Student: The target is a gamma carbonic anhydrase family protein from Planctomycetota: MTDETRRVLLPRGEALVANSATVLGRVRLGARVSVWYSAVVRGDSDAISLGELTNVQDGAVIHADTGVPNDIGAWVTIGHGAVVHGRRVGDRCLIGIGAVVLGGAEIGDECIVAAGAVVREGAVIPPRSLVAGVPAKRLREVTPEEAAAFVSHAEHYWELAQGHQPPGWS

The starting design is a 66-residue minibinder: SREEQIQIMKEGMPFYGETSLEVLEEAREGAQEMVDEPKSPMEKEMGEMGVEAFDQMIEEYKRKHQ

Co-folded model of the target and the binder:
Amino acid sequence: MTDETRRVLLPRGEALVANSATVLGRVRLGARVSVWYSAVVRGDSDAISLGELTNVQDGAVIHADTGVPNDIGAWVTIGHGAVVHGRRVGDRCLIGIGAVVLGGAEIGDECIVAAGAVVREGAVIPPRSLVAGVPAKRLREVTPEEAAAFVSHAEHYWELAQGHQPPGWS
Amino acid sequence: SREEQIQIMKEGMPFYGETSLEVLEEAREGAQEMVDEPKSPMEKEMGEMGVEAFDQMIEEYKRKHQ
């Protein structure tokens, strides 16, 4: 069952935030960020920042531990149901559906965290890494073509988000 | 749910081409290490789900190759 009047993304600064999402505490949303349905961005224990064109998909959870601000870069896709609880995610990354990034972890630019992967607490993932599994292990480099595709994917998600605004909102 | 997370873990394994029993057993050992030496209750729980996922994959592999 769908509640169509409740499935909208609303402006928050230069970002769009779903009416069913929770964004609370010390959270900075960059330009053209989209936070989708039922997502949770909790900056109550420490600050969270999201760079421009980053999308936080349905049901994803972003949190920061006390003393460890969570800095998420630009053009990042955080897939459905992912949990991002580390200290840094670089620019142009893909955090796969249901992936879990545990406290204190750092992910460099242009990385892929595969669906369902678990990045252990305090792990440091170098730039251009594809990591997968439980615990996540580096399997190969991310190619330039893959990194470019993540930028395009993030831009596409922003176009989708604009189509989810209320009727008459332009 | 726990069951959906386990399924996602299985689907996220990088199985380009055929998977070997050795690869699955190595993955299981890695997850077991998280269970045995966790840095937090959450990490232990994630490891337990990983072990369960890989055990299911190992069982499936053995059925296919008997």

Where do they meet?

Tutor: The site comprises target strand residues L130, A132, L139 and R140, and loop residues I97, G98, V100, L102, I112, A114, A115, G116, V118, R120, E121, G133, V134 and P135. Positions up to 66 below are the binder's; higher numbers are the target's. Every structure and binding outcome here is a computational prediction, not an assay result. Each design modifies the best so far, the incumbent, and is compared with it.

Student: Does M to I at position 42 tend to improve or spoil binding?

Tutor: It seems to do neither in the prediction. Both side chains only graze L102 from helix 3, so the starting design stays.

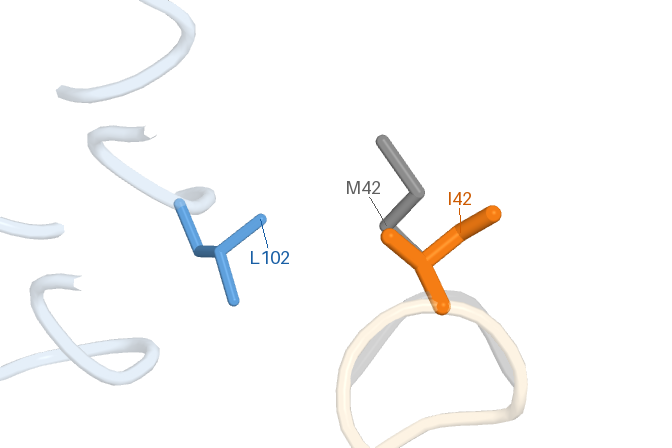
M to I at position 42 beside target L102, with the old side chain gray, the new orange and the target blue. In every panel, a dashed line is a polar contact in that particular model; a bond that most other predictions lack is treated as absent in the text.

Student: Does combining I to V at position 8, E to Q at 37 and K to E at 39 gain or lose affinity?

Tutor: It loses predicted affinity. In helix 1, V8 keeps A115 but trades I97 for G98, while Y16 gains A132. Q37 retains its backbone hydrogen bond to R120. E39 loses the hydrogen bond to E121's backbone and brings like charges together, a plausible cost, though no substitution is isolated.

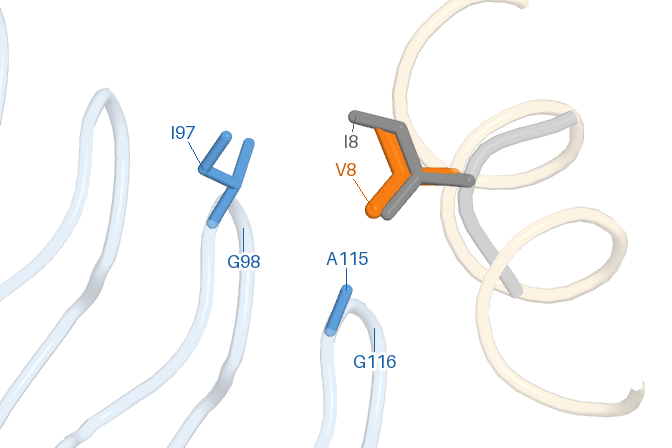
I to V at position 8, with target I97, G98, A115 and G116.

Student: Do I to N at position 8, M to Q at 34 and F to V at 54 improve or worsen binding?

Tutor: They greatly worsen predicted binding, leaving no reliable pose. In the incumbent, I8 rests against I97 and A115, M34 against R120, V134 and P135, and F54 against V134. Polar or smaller replacements probably weaken this hydrophobic surface, but blame cannot be divided.

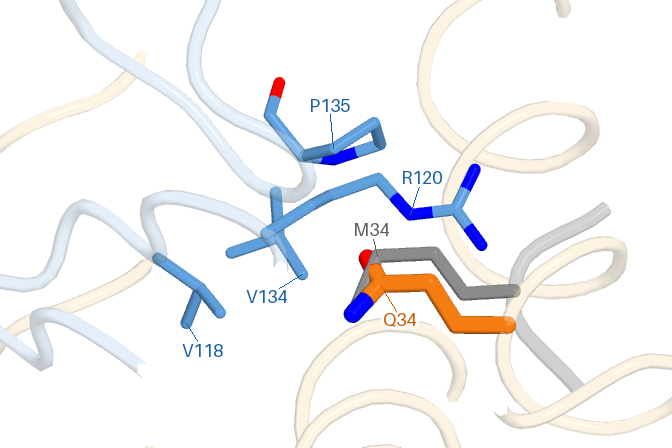
M to Q at position 34, with target V118, R120, V134 and P135.

Student: What does F to Y at position 54 tend to do?

Tutor: It greatly improves predicted binding. This helix 3 ring still lies against V134, and the added hydroxyl can account for a new hydrogen bond to that residue's backbone. This design becomes the incumbent.

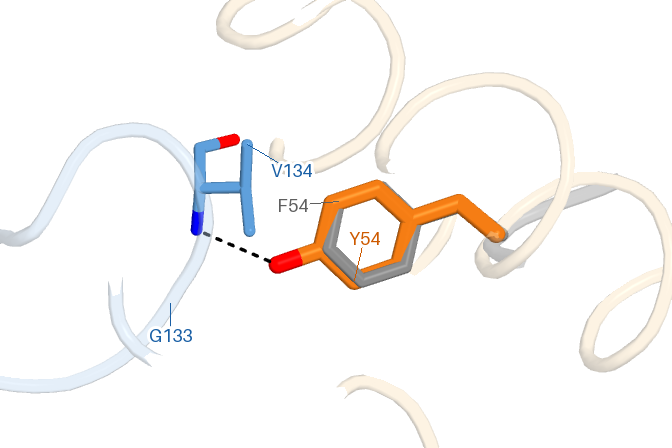
F to Y at position 54, with target G133 and V134.

Student: Does M to Y at position 34 gain or lose affinity?

Tutor: It loses a great deal of predicted affinity, and its placement becomes uncertain. Flexible methionine in helix 2 fits against R120, V134 and P135, where a rigid ring probably cannot.

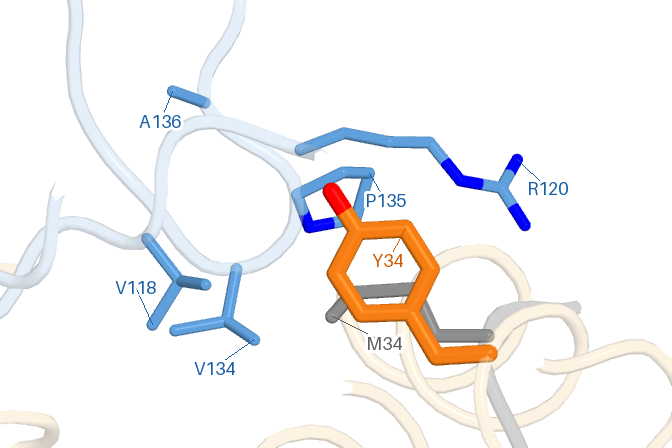
M to Y at position 34, with target V118, R120, V134, P135 and A136.

Student: Does A to V at position 31 improve or worsen binding?

Tutor: It worsens it sharply in the model. Valine still meets V134 from helix 2, but M9 loses G116. The extra bulk may nudge the binder out of place.

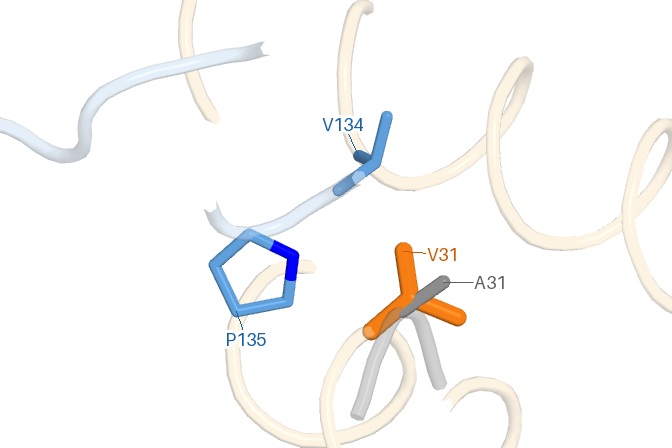
A to V at position 31, with target V134 and P135.

Student: Does G to K at position 30 help or spoil binding?

Tutor: Neither, by the prediction. Glycine skims V134 and P135; lysine settles against P135, but M34 loses V134. These changes may cancel, and the incumbent stays.

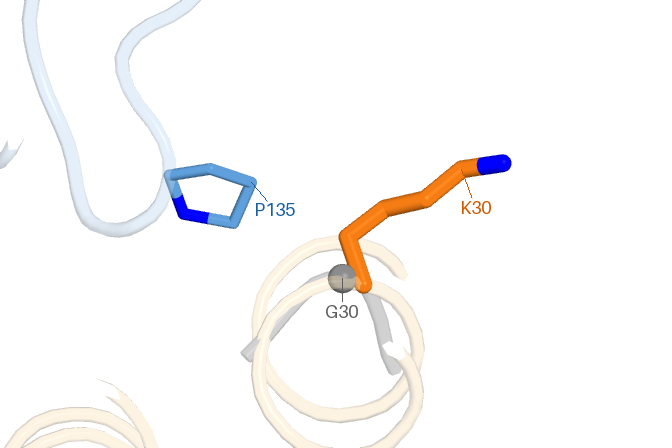
G to K at position 30, with target P135.

Student: How does affinity fare with M to R at position 9, P to K at 14 and E to W at 43?

Tutor: Predicted affinity falls steeply, with no dependable pose. The incumbent has M9 against G116 and V134, and P14 against A132 and L139. Its E43 touches L102, forms a salt bridge with R120 and hydrogen-bonds to E121's backbone. Any of the substitutions could be responsible.

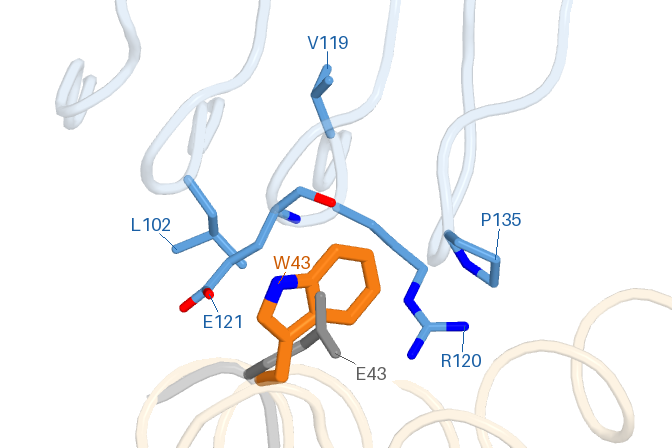
E to W at position 43, overlaid on the earlier pose, with target L102, V119, R120, E121 and P135.

Student: Does E to W at position 43 alone improve or worsen binding?

Tutor: It severely worsens predicted binding, again without a trustworthy pose. Tryptophan is bulky and cannot pair with R120's charge. This helix 3 substitution suffices to explain the previous result, leaving its companions unjudged.

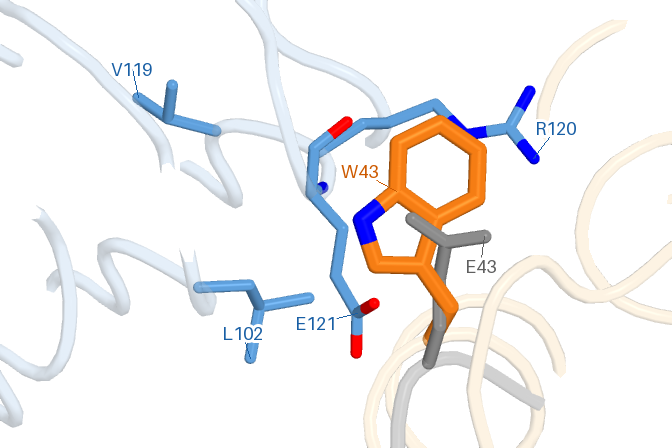
E to W at position 43, overlaid on the earlier pose, with target L102, V119, R120 and E121.

Student: Which way does G to L at position 47 tend to move binding?

Tutor: It spoils it badly in the prediction. Glycine in helix 3 just brushes V134. Leucine reaches P135, but M34 and Y54 lose their packing with V134, and E37 its bond to R120. The side chain seems to wedge the surfaces apart.

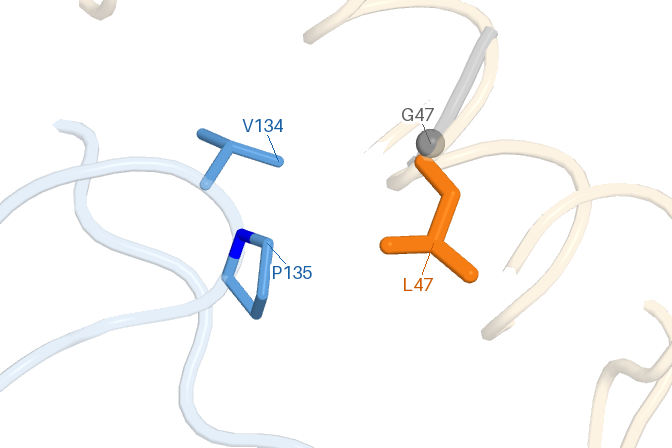
G to L at position 47, with target V134 and P135.

Student: Does K to L at position 39 gain or lose affinity?

Tutor: It loses predicted affinity. This loop residue still touches E121 but no longer hydrogen-bonds to its backbone. Glutamate here lost that bond too, suggesting that lysine's amino group matters.

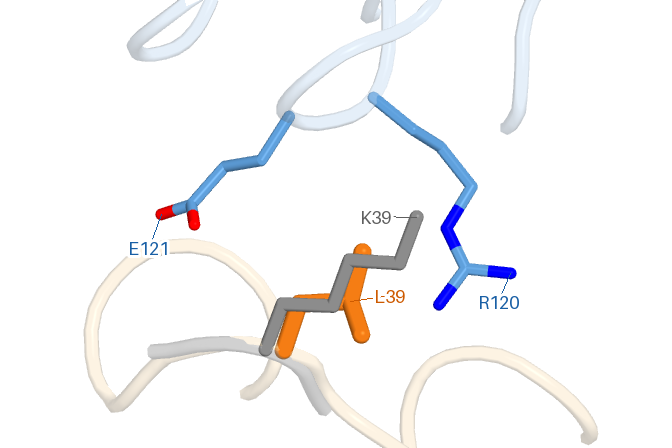
K to L at position 39, with target R120 and E121.

Student: Does P to K at position 14 alone improve or worsen binding?

Tutor: It improves predicted binding and joins the incumbent. Proline's contacts with A132 and L139 disappear, and lysine finds no lasting partner, but Y16 now lies against I112, A114 and L130. Removing proline may let helix 1 settle differently.

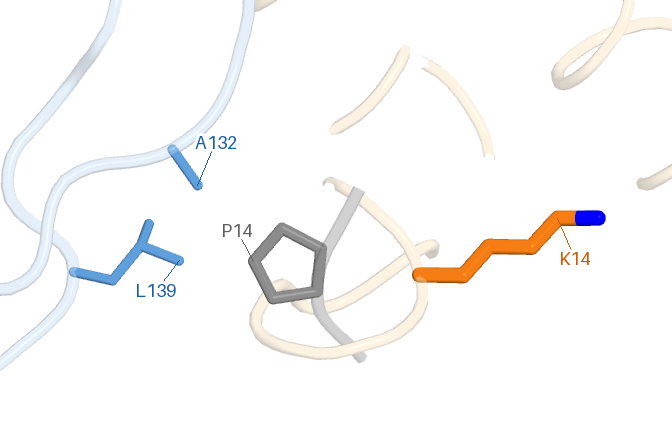
P to K at position 14, with target A132 and L139.

Student: Do M to Y at position 13, G to V at 17 and E to N at 37 tend to improve or spoil binding?

Tutor: They improve it in the model, and all carry forward. Y13 covers A132 and G133, where methionine only grazed G133, and V17 turns a glancing contact with L139 into packing. N37 keeps the backbone bond to R120, E33 gains a salt bridge with R120, and Y16 loses I112. Fuller packing may help, but the credit belongs to the set.

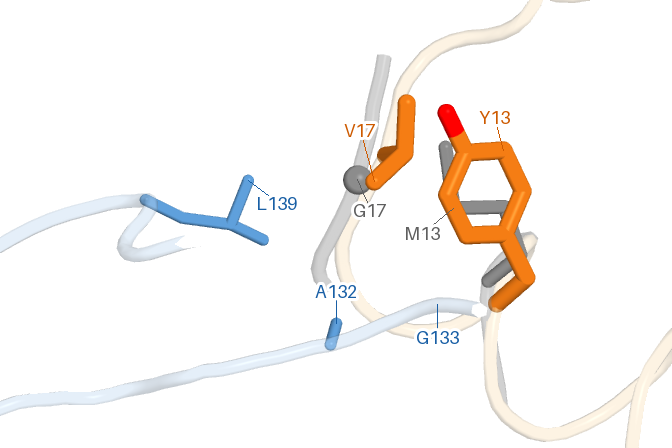
M to Y at position 13 and G to V at 17, with target A132, G133 and L139.

Student: Does N to D at position 37 gain or lose affinity?

Tutor: Neither; predicted affinity is conserved, so N37 stays. E33's salt bridge goes, but this loop's bond to R120 persists, probably because it uses the binder's backbone.

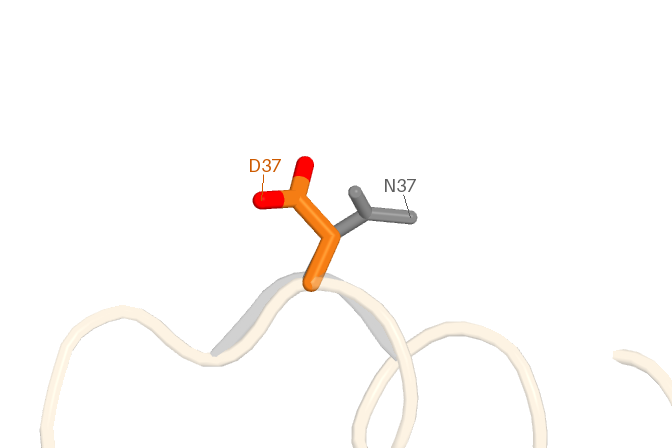
N to D at position 37, with no target residue near enough to draw.

Student: Does Y to F at position 16 improve or worsen binding?

Tutor: Neither; it looks neutral in the model. Both rings rest against A114 and L130, so the hydroxyl seems dispensable. Y16 stays.

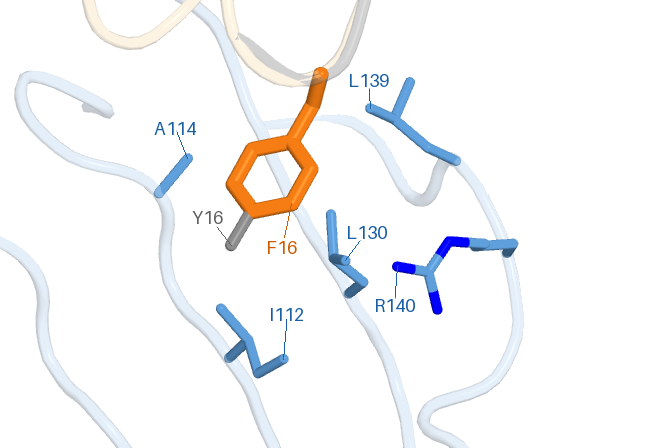
Y to F at position 16, with target I112, A114, L130, L139 and R140.

Student: Does Y to F at position 13 tend to help or spoil binding?

Tutor: It is predicted to do neither. Phenylalanine keeps G133 and loses A132, apparently at little cost. Y13 remains.

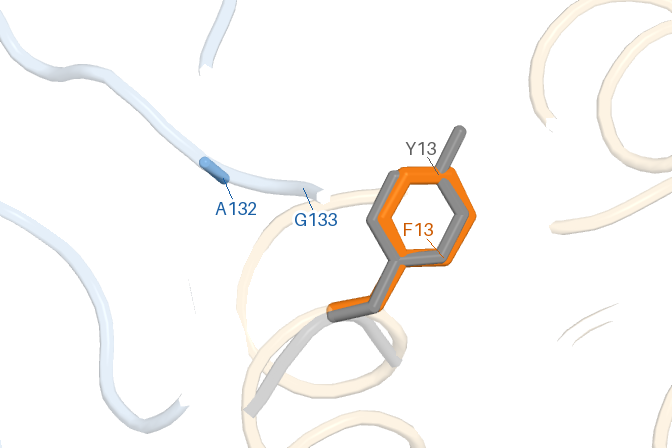
Y to F at position 13, with target A132 and G133.

Student: Does E to Y at position 43 gain or lose affinity?

Tutor: It loses much predicted affinity. Tyrosine touches L102 and E121 but forfeits the salt bridge and hydrogen bond. M34 and N37 also lose R120, and K39 its bond to E121, suggesting that E43 organizes this region.

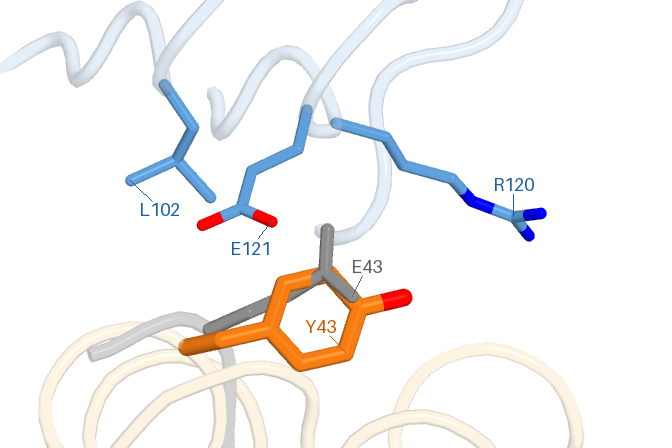
E to Y at position 43, with target L102, R120 and E121.

Student: Does E to Q at position 43 improve or worsen binding?

Tutor: It greatly worsens predicted binding, and no convincing pose emerges. Glutamine is about glutamate's size, so bulk cannot explain every loss here. All three replacements lack the negative charge that faces R120.

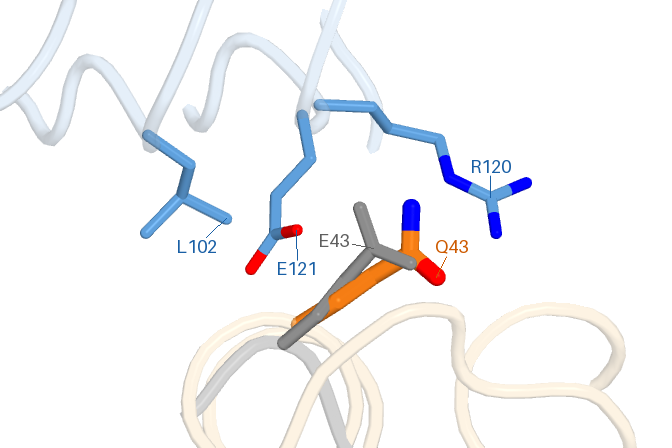
E to Q at position 43, overlaid on the earlier pose, with target L102, R120 and E121.

Student: Does E to L at position 33 tend to improve or spoil binding?

Tutor: It seems to do neither in the prediction, so E33 stays. Leucine gives up the R120 salt bridge and makes no stable contact, while A31 and M34 lose V134. The contacts do not explain why this costs so little.

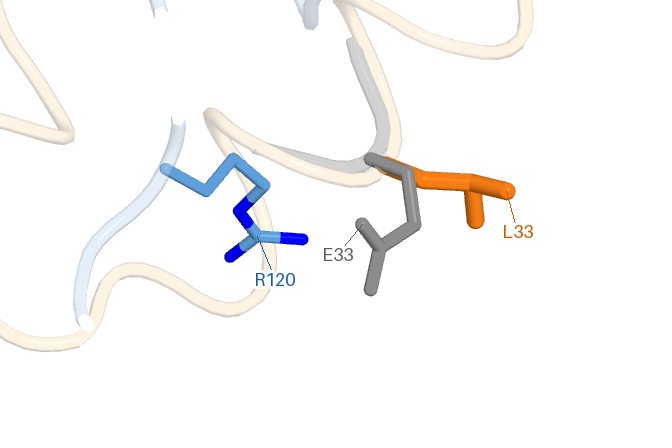
E to L at position 33, with target R120.

Student: Which design is best overall?

Tutor: The one combining Y13, K14, V17, N37 and Y54, predicted to bind far better than the start, with a confidently modelled interface: SREEQIQIMKEGYKFYVETSLEVLEEAREGAQEMVDNPKSPMEKEMGEMGVEAYDQMIEEYKRKHQ

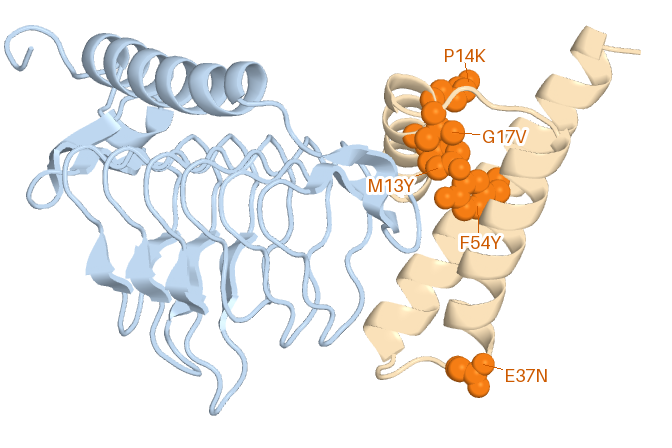
The final complex, with the target pale blue, the binder pale orange and side chains differing from the start as orange spheres.

Student: What does this target want from a binder?

Tutor: The predictions favor glutamate at 43 facing R120, lysine at 39 bonding to E121's backbone, and tyrosine at 54 both touching and hydrogen-bonding to V134. Around V134 and P135, they favor flexible methionine at 34 and small residues at 31 and 47.

I8, M9 and M46 supply further hydrophobic contact, while Q5 bonds to G98's backbone and S40 to E121, though none is varied alone. Lysine is preferred to proline at 14, and either tyrosine or phenylalanine serves at 13 and 16, alongside V17 against L139. Positions 30, 33, 37 and 42 tolerate the single substitutions tried.

Above all, the predictions argue against removing the charge at 43 or adding bulk at 31, 34 or 47.